# Interface mutations in a minibinder designed against a Flavobacteriales endonuclease

Target endonuclease: MATVYIIYSDSIDTFYIGSCISFEARIMEHNLCKYPHAFTRRAKDWKPFLKIDNLDLCLARKIERHLKNMKSRKYLQNLKKYPEISQRLIARYQAEVFR

Starting minibinder, 93 residues: MSRRKIYRRALKAAEKNVRKYYRRAKRAGLSKKRRRRKVRKYLKLIAEELKRSRKRLGLKPNFRRIRKRIRKLVKKALNAKKFARRFAKIMKN

Predicted starting complex, target first:
Amino acid sequence: MATVYIIYSDSIDTFYIGSCISFEARIMEHNLCKYPHAFTRRAKDWKPFLKIDNLDLCLARKIERHLKNMKSRKYLQNLKKYPEISQRLIARYQAEVFR
Amino acid sequence: MSRRKIYRRALKAAEKNVRKYYRRAKRAGLSKKRRRRKVRKYLKLIAEELKRSRKRLGLKPNFRRIRKRIRKLVKKALNAKKFARRFAKIMKN
């Protein structure tokens, strides 16, 4: 099981899109870790914006790629405002939950 | 929070995910051979994600024979809770 997530930083007014198996741990890594070349090391105040949980790992990576390709803050805001958008993405890229 | 504590949280979440997946695999009505194959593939994917977490946190690589230990675990007849705990022990260090 995996999660697609969107996090936001107030200090640099920036969104970040990723996928993971543990959102709790991953956001802590974003805010603490000084991982070289990590985009998110620019800030330490990353907070949750949206999560899509309970995905197959392959499905999560496909949805993550889709969201990154949109390159649109408006799209991300709409995704949070209208839950049916994420439902349609899941249906489009659906893989078996069990997989 | 310390780097080790962050990894332990990732590991705890991985344990929960493995327990949920294993329970679903047992209910799926698959042959014993097919179930073991699917579970083994899933554990490999989770192990890779945990290894990446260790790397990002600057923790030392796990030096134990993870692939072999996963193969042995998949053959055991355990309930979902015990199965997931055994996996977590493999990935703890």
């Amino acid at each position: 099981m995996a999660t697609v997530y969107i996090i936001y930083s107030d200090s640099i007014d920036t969104f970040y899109i990723g996928s993971c198996i543990s959102f709790e741990a991953r956001i802590m890594e974003h805010n603490l870790c000084k991982y070289p070349h990590a985009f998110t090391r620019r800030a330490k105040d990353w907070k949750p914006f949206l999560k899509i949980d309970n995905l197959d790992l392959c499905l999560a990576r496909k949805i993550e790629r889709h969201l990154k390709n949109m390159k649109s803050r408006k799209y991300l805001q709409n995704l949070k405002k209208y839950p049916e958008i994420s439902q349609r993405l899941i249906a489009r890229y659906q893989a078996e939950v069990f997989r | 929070m310390s780097r080790r504590k962050i990894y332990r949280r990732a590991l705890k979440a991985a344990e929960k995910n493995v327990r949920k997946y294993y329970r679903r695999a047992k209910r799926a009505g698959l042959s014993k051979k097919r179930r073991r194959r699917k579970v083994r593939k899933y554990l490999k994917l989770i192990a890779e994600e945990l290894k990446r977490s260790r790397k990002r946190l600057g923790l030392k690589p796990n030096f134990r024979r993870i692939r072999k230990r996963i193969r042995k675990l998949v053959k055991k007849a355990l309930n979902a809770k015990k199965f997931a705990r055994r996996f977590a022990k493999i990935m703890k260090n």

The site combines nonpolar target residues (M1, I21, A25, M28, L32, L57 and F98) with charged ones (R26, E29 and R61). The binder approaches it mainly through helices 1 and 2. The structures and effects described are computed predictions, with no binding measurements behind them. Each variant is compared with the template, the best design so far, and all mutations are in the binder.

## Binder loops and the surface near target M1 and F98

Carrying K76S, the binder is predicted to attach about as firmly as before. Neither lysine nor serine makes a lasting target contact from this loop position, which probably explains the tolerance. The template is unchanged.

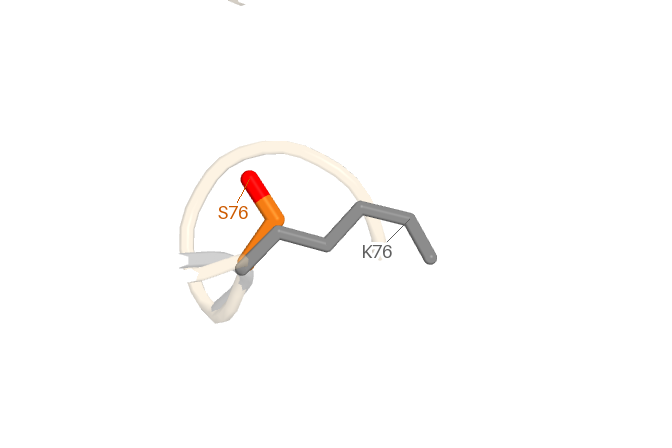
K76S is shown with the old side chain gray and the new one orange; target residues, blue in other close-ups, are too distant to appear. In every panel, a dashed line is a polar contact in that particular model; some don't hold up in repeat predictions, and the text doesn't count them.

When L30D and I46T are introduced, predicted binding is essentially unchanged, and neither is kept. Aspartate gives up the loop leucine's contact with target F98, while position 46 in helix 2 trades a glancing contact with target I21 for one with target L57. Binder Y21 also leaves target F98, and binder E49 reaches target L57.

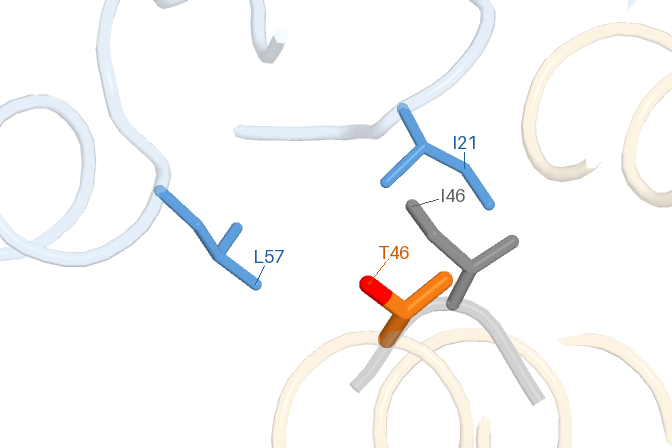
I46T is shown with target I21 and L57.

The modelled effect of K38N is to leave affinity about the same, so the template stays. This helix 2 lysine only grazes target F98, suggesting that little is lost when the shorter asparagine makes no stable contact.

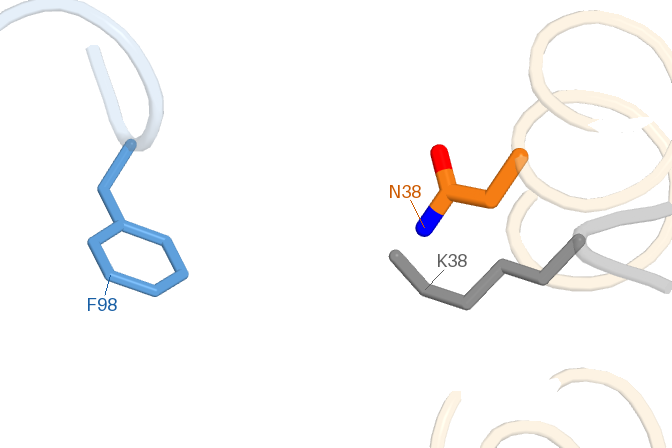
K38N is shown with target F98.

With K20R, the binder is expected to attach more firmly. The helix 1 lysine scarcely reaches target N54, whereas arginine hydrogen-bonds to that residue's backbone and lies against target M1. Its longer reach and broad guanidinium group may help seat the helix, since binder A14, R24 and A28 also gain contacts with target I21, Q94 and F98, respectively. This variant becomes the template.

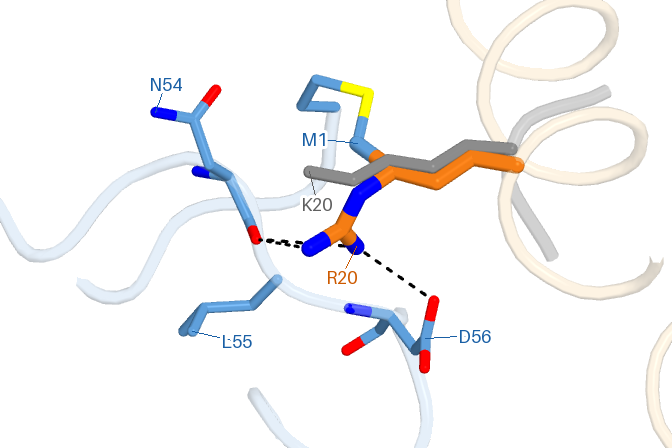
K20R is shown with target M1, N54, L55 and D56.

Introducing R24K and I46A weakens predicted binding, and both are discarded. In helix 1, binder R24 forms a salt bridge with target D56, hydrogen-bonds to target Q94 and rests on target F98; lysine here does none of this. Alanine at 46 only brushes target I21 and L57, which isoleucine covers. Either loss could be responsible.

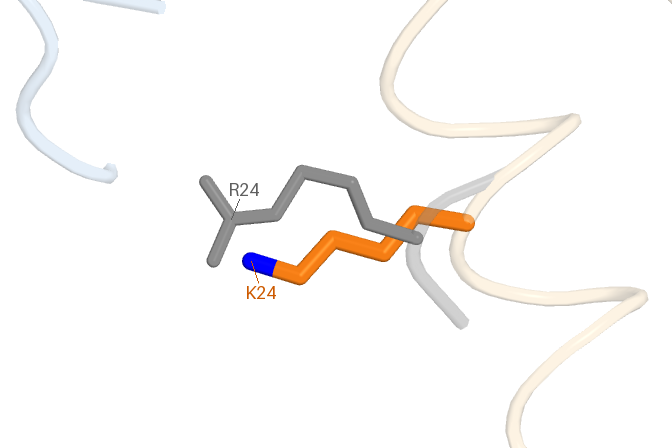
R24K is shown, with no target residue near enough to draw.

## Around target I21 and the adjoining helix

Together, R9W and L30F lower computed affinity and are not kept. Tryptophan in helix 1 still touches target E24 but cannot reproduce arginine's salt bridge to it. Phenylalanine at 30 loses the contact with target F98, so added aromatic bulk yields no extra packing there. The contributions cannot be separated.

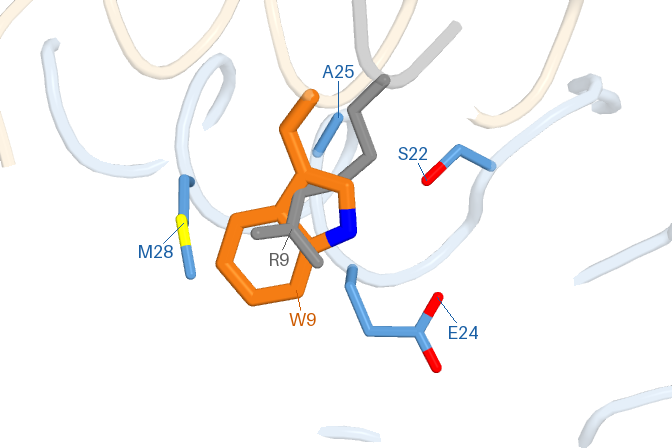
R9W is shown with target S22, E24, A25 and M28.

Carrying A10M, the binder is predicted to hold the target more firmly. Alanine in helix 1 barely reaches target I21, S22 and A25, while methionine settles against target I21, A25 and R26. The long, flexible nonpolar side chain probably fills unused space, outweighing losses elsewhere that include the bond from binder R24 to target Q94. A10M joins K20R in the template.

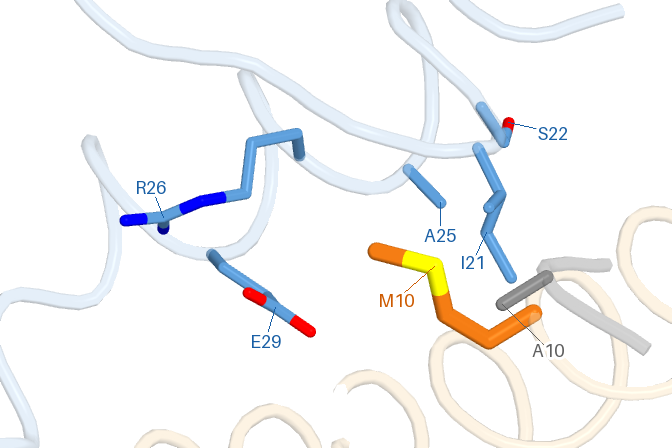
A10M is shown with target I21, S22, A25, R26 and E29.

When I46M and E49Y enter helix 2, modelled binding remains much the same, and the template stands. Methionine adds target I21 to the existing contact with target L57. Tyrosine spreads over target C20, I21 and L57 and hydrogen-bonds to the target I21 backbone, but forfeits glutamate's salt bridge with target R61. Added packing and lost charge pairing may cancel.

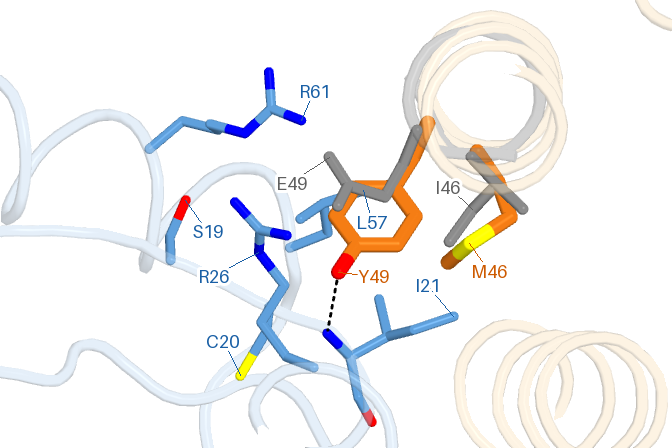
E49Y and I46M are shown with target S19, C20, I21, R26, L57 and R61.

The predicted effect of A25L with S53E is a large fall in affinity, and both are dropped. Binder S53, in helix 2, hydrogen-bonds to target E29; glutamate instead places a negative charge beside it, although it pairs with target R26. Leucine in helix 1 keeps alanine's contact with target F98, but binder Y21 and L30 lose theirs. Repulsion and crowding are both plausible causes.

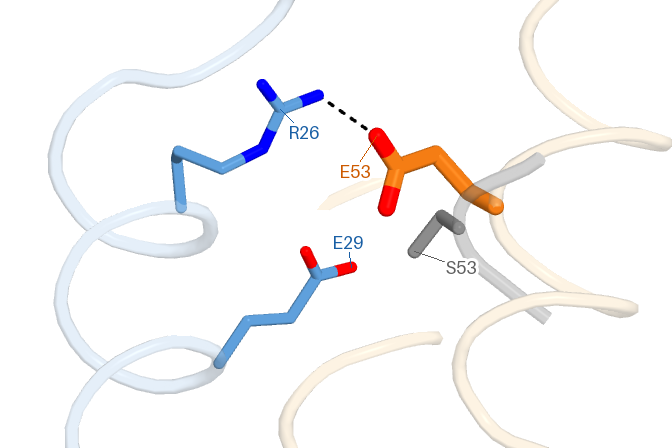
S53E is shown with target R26 and E29.

With I46M alone, the binder is expected to attach with about equal firmness. Methionine again touches target I21 as well as L57, apparently without benefit over isoleucine, which remains in the template.

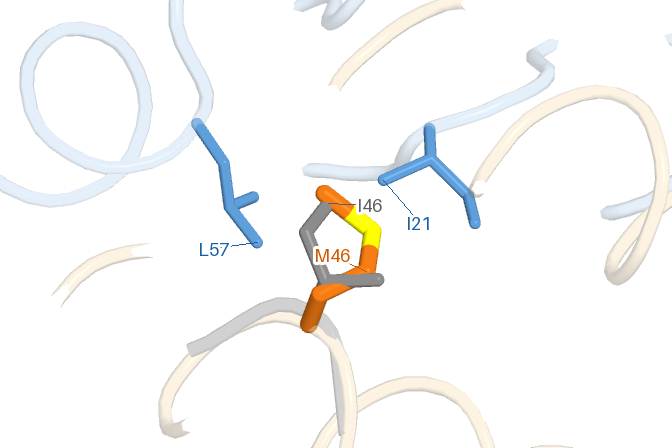
I46M is shown with target I21 and L57.

Introducing N17I weakens computed binding, so it is not retained. Both side chains reach from helix 1 to target M1 and I21, but only asparagine can hydrogen-bond to the target I21 backbone. That bond may help position the helix, as binder Y21 and R24 also lose contact with target F98.

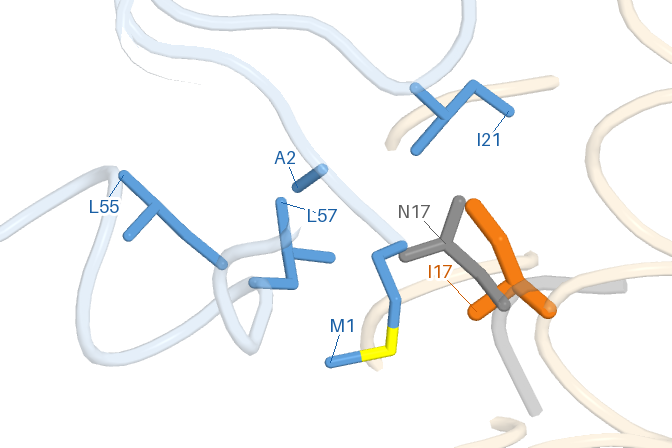
N17I is shown with target M1, A2, I21, L55 and L57.

## The flanks near target E29 and D56

In combination, I6V and R24K reduce predicted affinity and are set aside. The smaller valine, early in helix 1, keeps target A25 and M28 but no longer reaches target L32. Lysine at 24 this time preserves the salt bridge with target D56 and the packing against target F98. The contacts point toward position 6, though neither mutation is isolated.

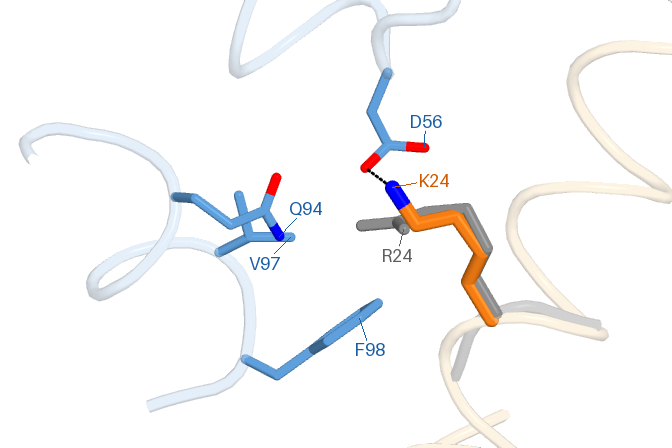
R24K is shown with target D56, Q94, V97 and F98.

Carrying L45F and R56K in helix 2, the binder is modelled to attach less firmly, and the template is unchanged. Position 45 moves from target C58 to target A2, I21 and L57. Position 56 leaves target R26 and Y35 and loses its salt bridge with target E29, instead lying along target E29, H30 and C33 with a main-chain hydrogen bond to target K34. The whole binder shifts and its R24 loses the salt bridge to target D56, which may contribute to the decline.

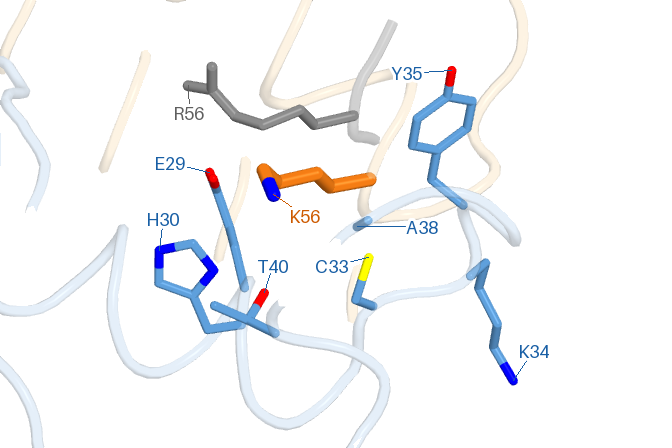
R56K is shown with target residues including E29, H30, C33, K34 and Y35.

When I6M is introduced, predicted binding is weakened, and isoleucine stays. Methionine retains target M28 and L32 but loses target A25, while binder M10 parts from target R26. Taken with the valine variant, this suggests that both the size and the branched shape of isoleucine suit this surface.

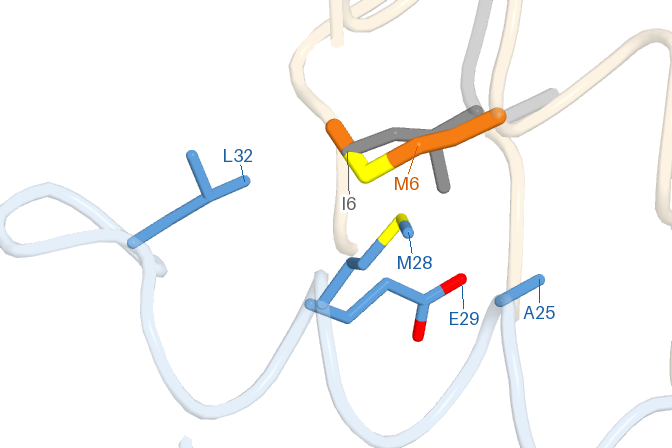
I6M is shown with target A25, M28, E29 and L32.

The computed effect of L30H is lower affinity, and it is not adopted. The more polar histidine only skims target F98, against which leucine rests, and binder R34 loses a hydrogen bond to that residue's backbone. Lost packing is an incomplete explanation, because L30D also removes it yet is tolerated alongside I46T in an earlier template.

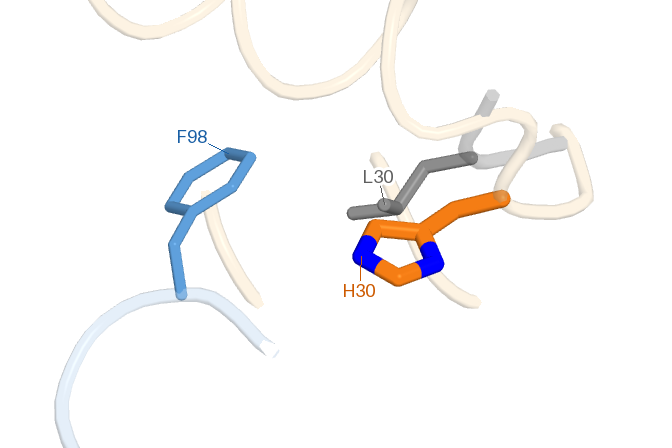
L30H is shown with target F98.

With E49D and R56H, the binder is predicted to attach more firmly, and both enter the template. Aspartate keeps the contact with target I21 and the salt bridge to target R61, adding a salt bridge to target R26, packing against target C20 and a hydrogen bond to the target I21 backbone. Histidine gives up the salt bridge with target E29 but removes a positive charge from beside target R26; it touches target E29 and C33 and bonds backbone to backbone with target K34. That bond also forms with R56K, so better charge matching around target R26 seems the likelier explanation, although neither mutation can be credited alone.

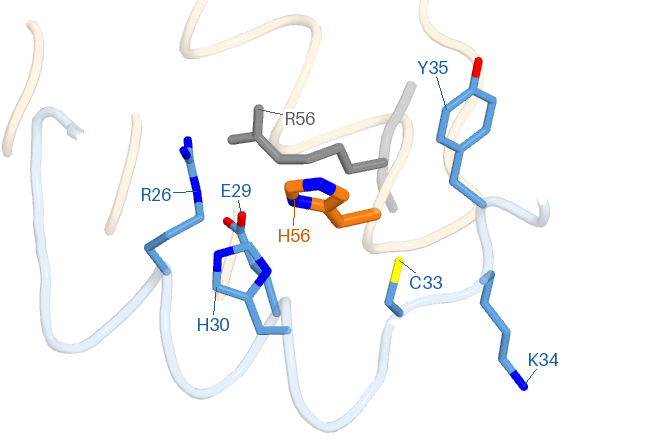
R56H is shown with target R26, E29, H30, C33, K34 and Y35.

## The interface as a whole

The best design carries A10M, K20R, E49D and R56H, and is predicted to bind far better than the starting design, with a confidently modelled interface.

Its sequence: MSRRKIYRRMLKAAEKNVRRYYRRAKRAGLSKKRRRRKVRKYLKLIAEDLKRSRKHLGLKPNFRRIRKRIRKLVKKALNAKKFARRFAKIMKN

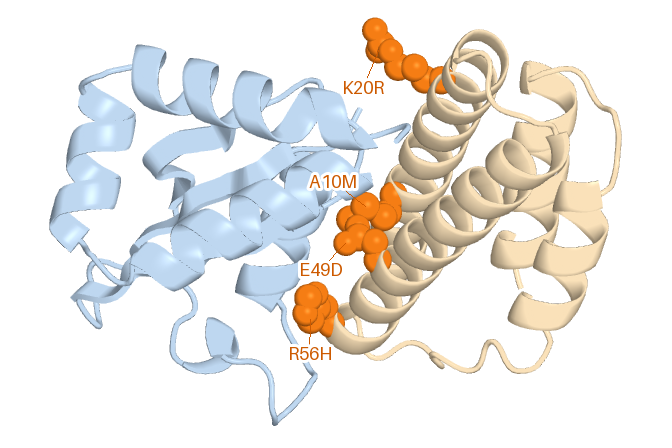
The final complex is shown with the target pale blue, the binder pale orange and the mutated side chains as orange spheres.

Along binder helix 1, the predictions favor isoleucine at 6 and methionine at 10 to cover target I21, A25 and M28. They also favor asparagine at 17 and arginine at 20, polar side chains able to reach the target backbone, although in the final model both simply rest against target M1. Binder R24 pairs with target D56 and joins binder Y21 and L30 around target F98.

Along helix 2, they favor aspartate at 49 between target R26 and R61, combined with histidine at 56, and a small, neutral hydrogen-bonding residue at 53 facing target E29. Binder Y42, L45 and I46 cover target L57, with methionine tolerated at 46.

The predictions argue against I6M, N17I and L30H individually. They also disfavor the pairs R24K/I46A, R9W/L30F, I6V/R24K and L45F/R56K, and most strongly A25L/S53E, which adds bulk beside target F98 and negative charge beside target E29.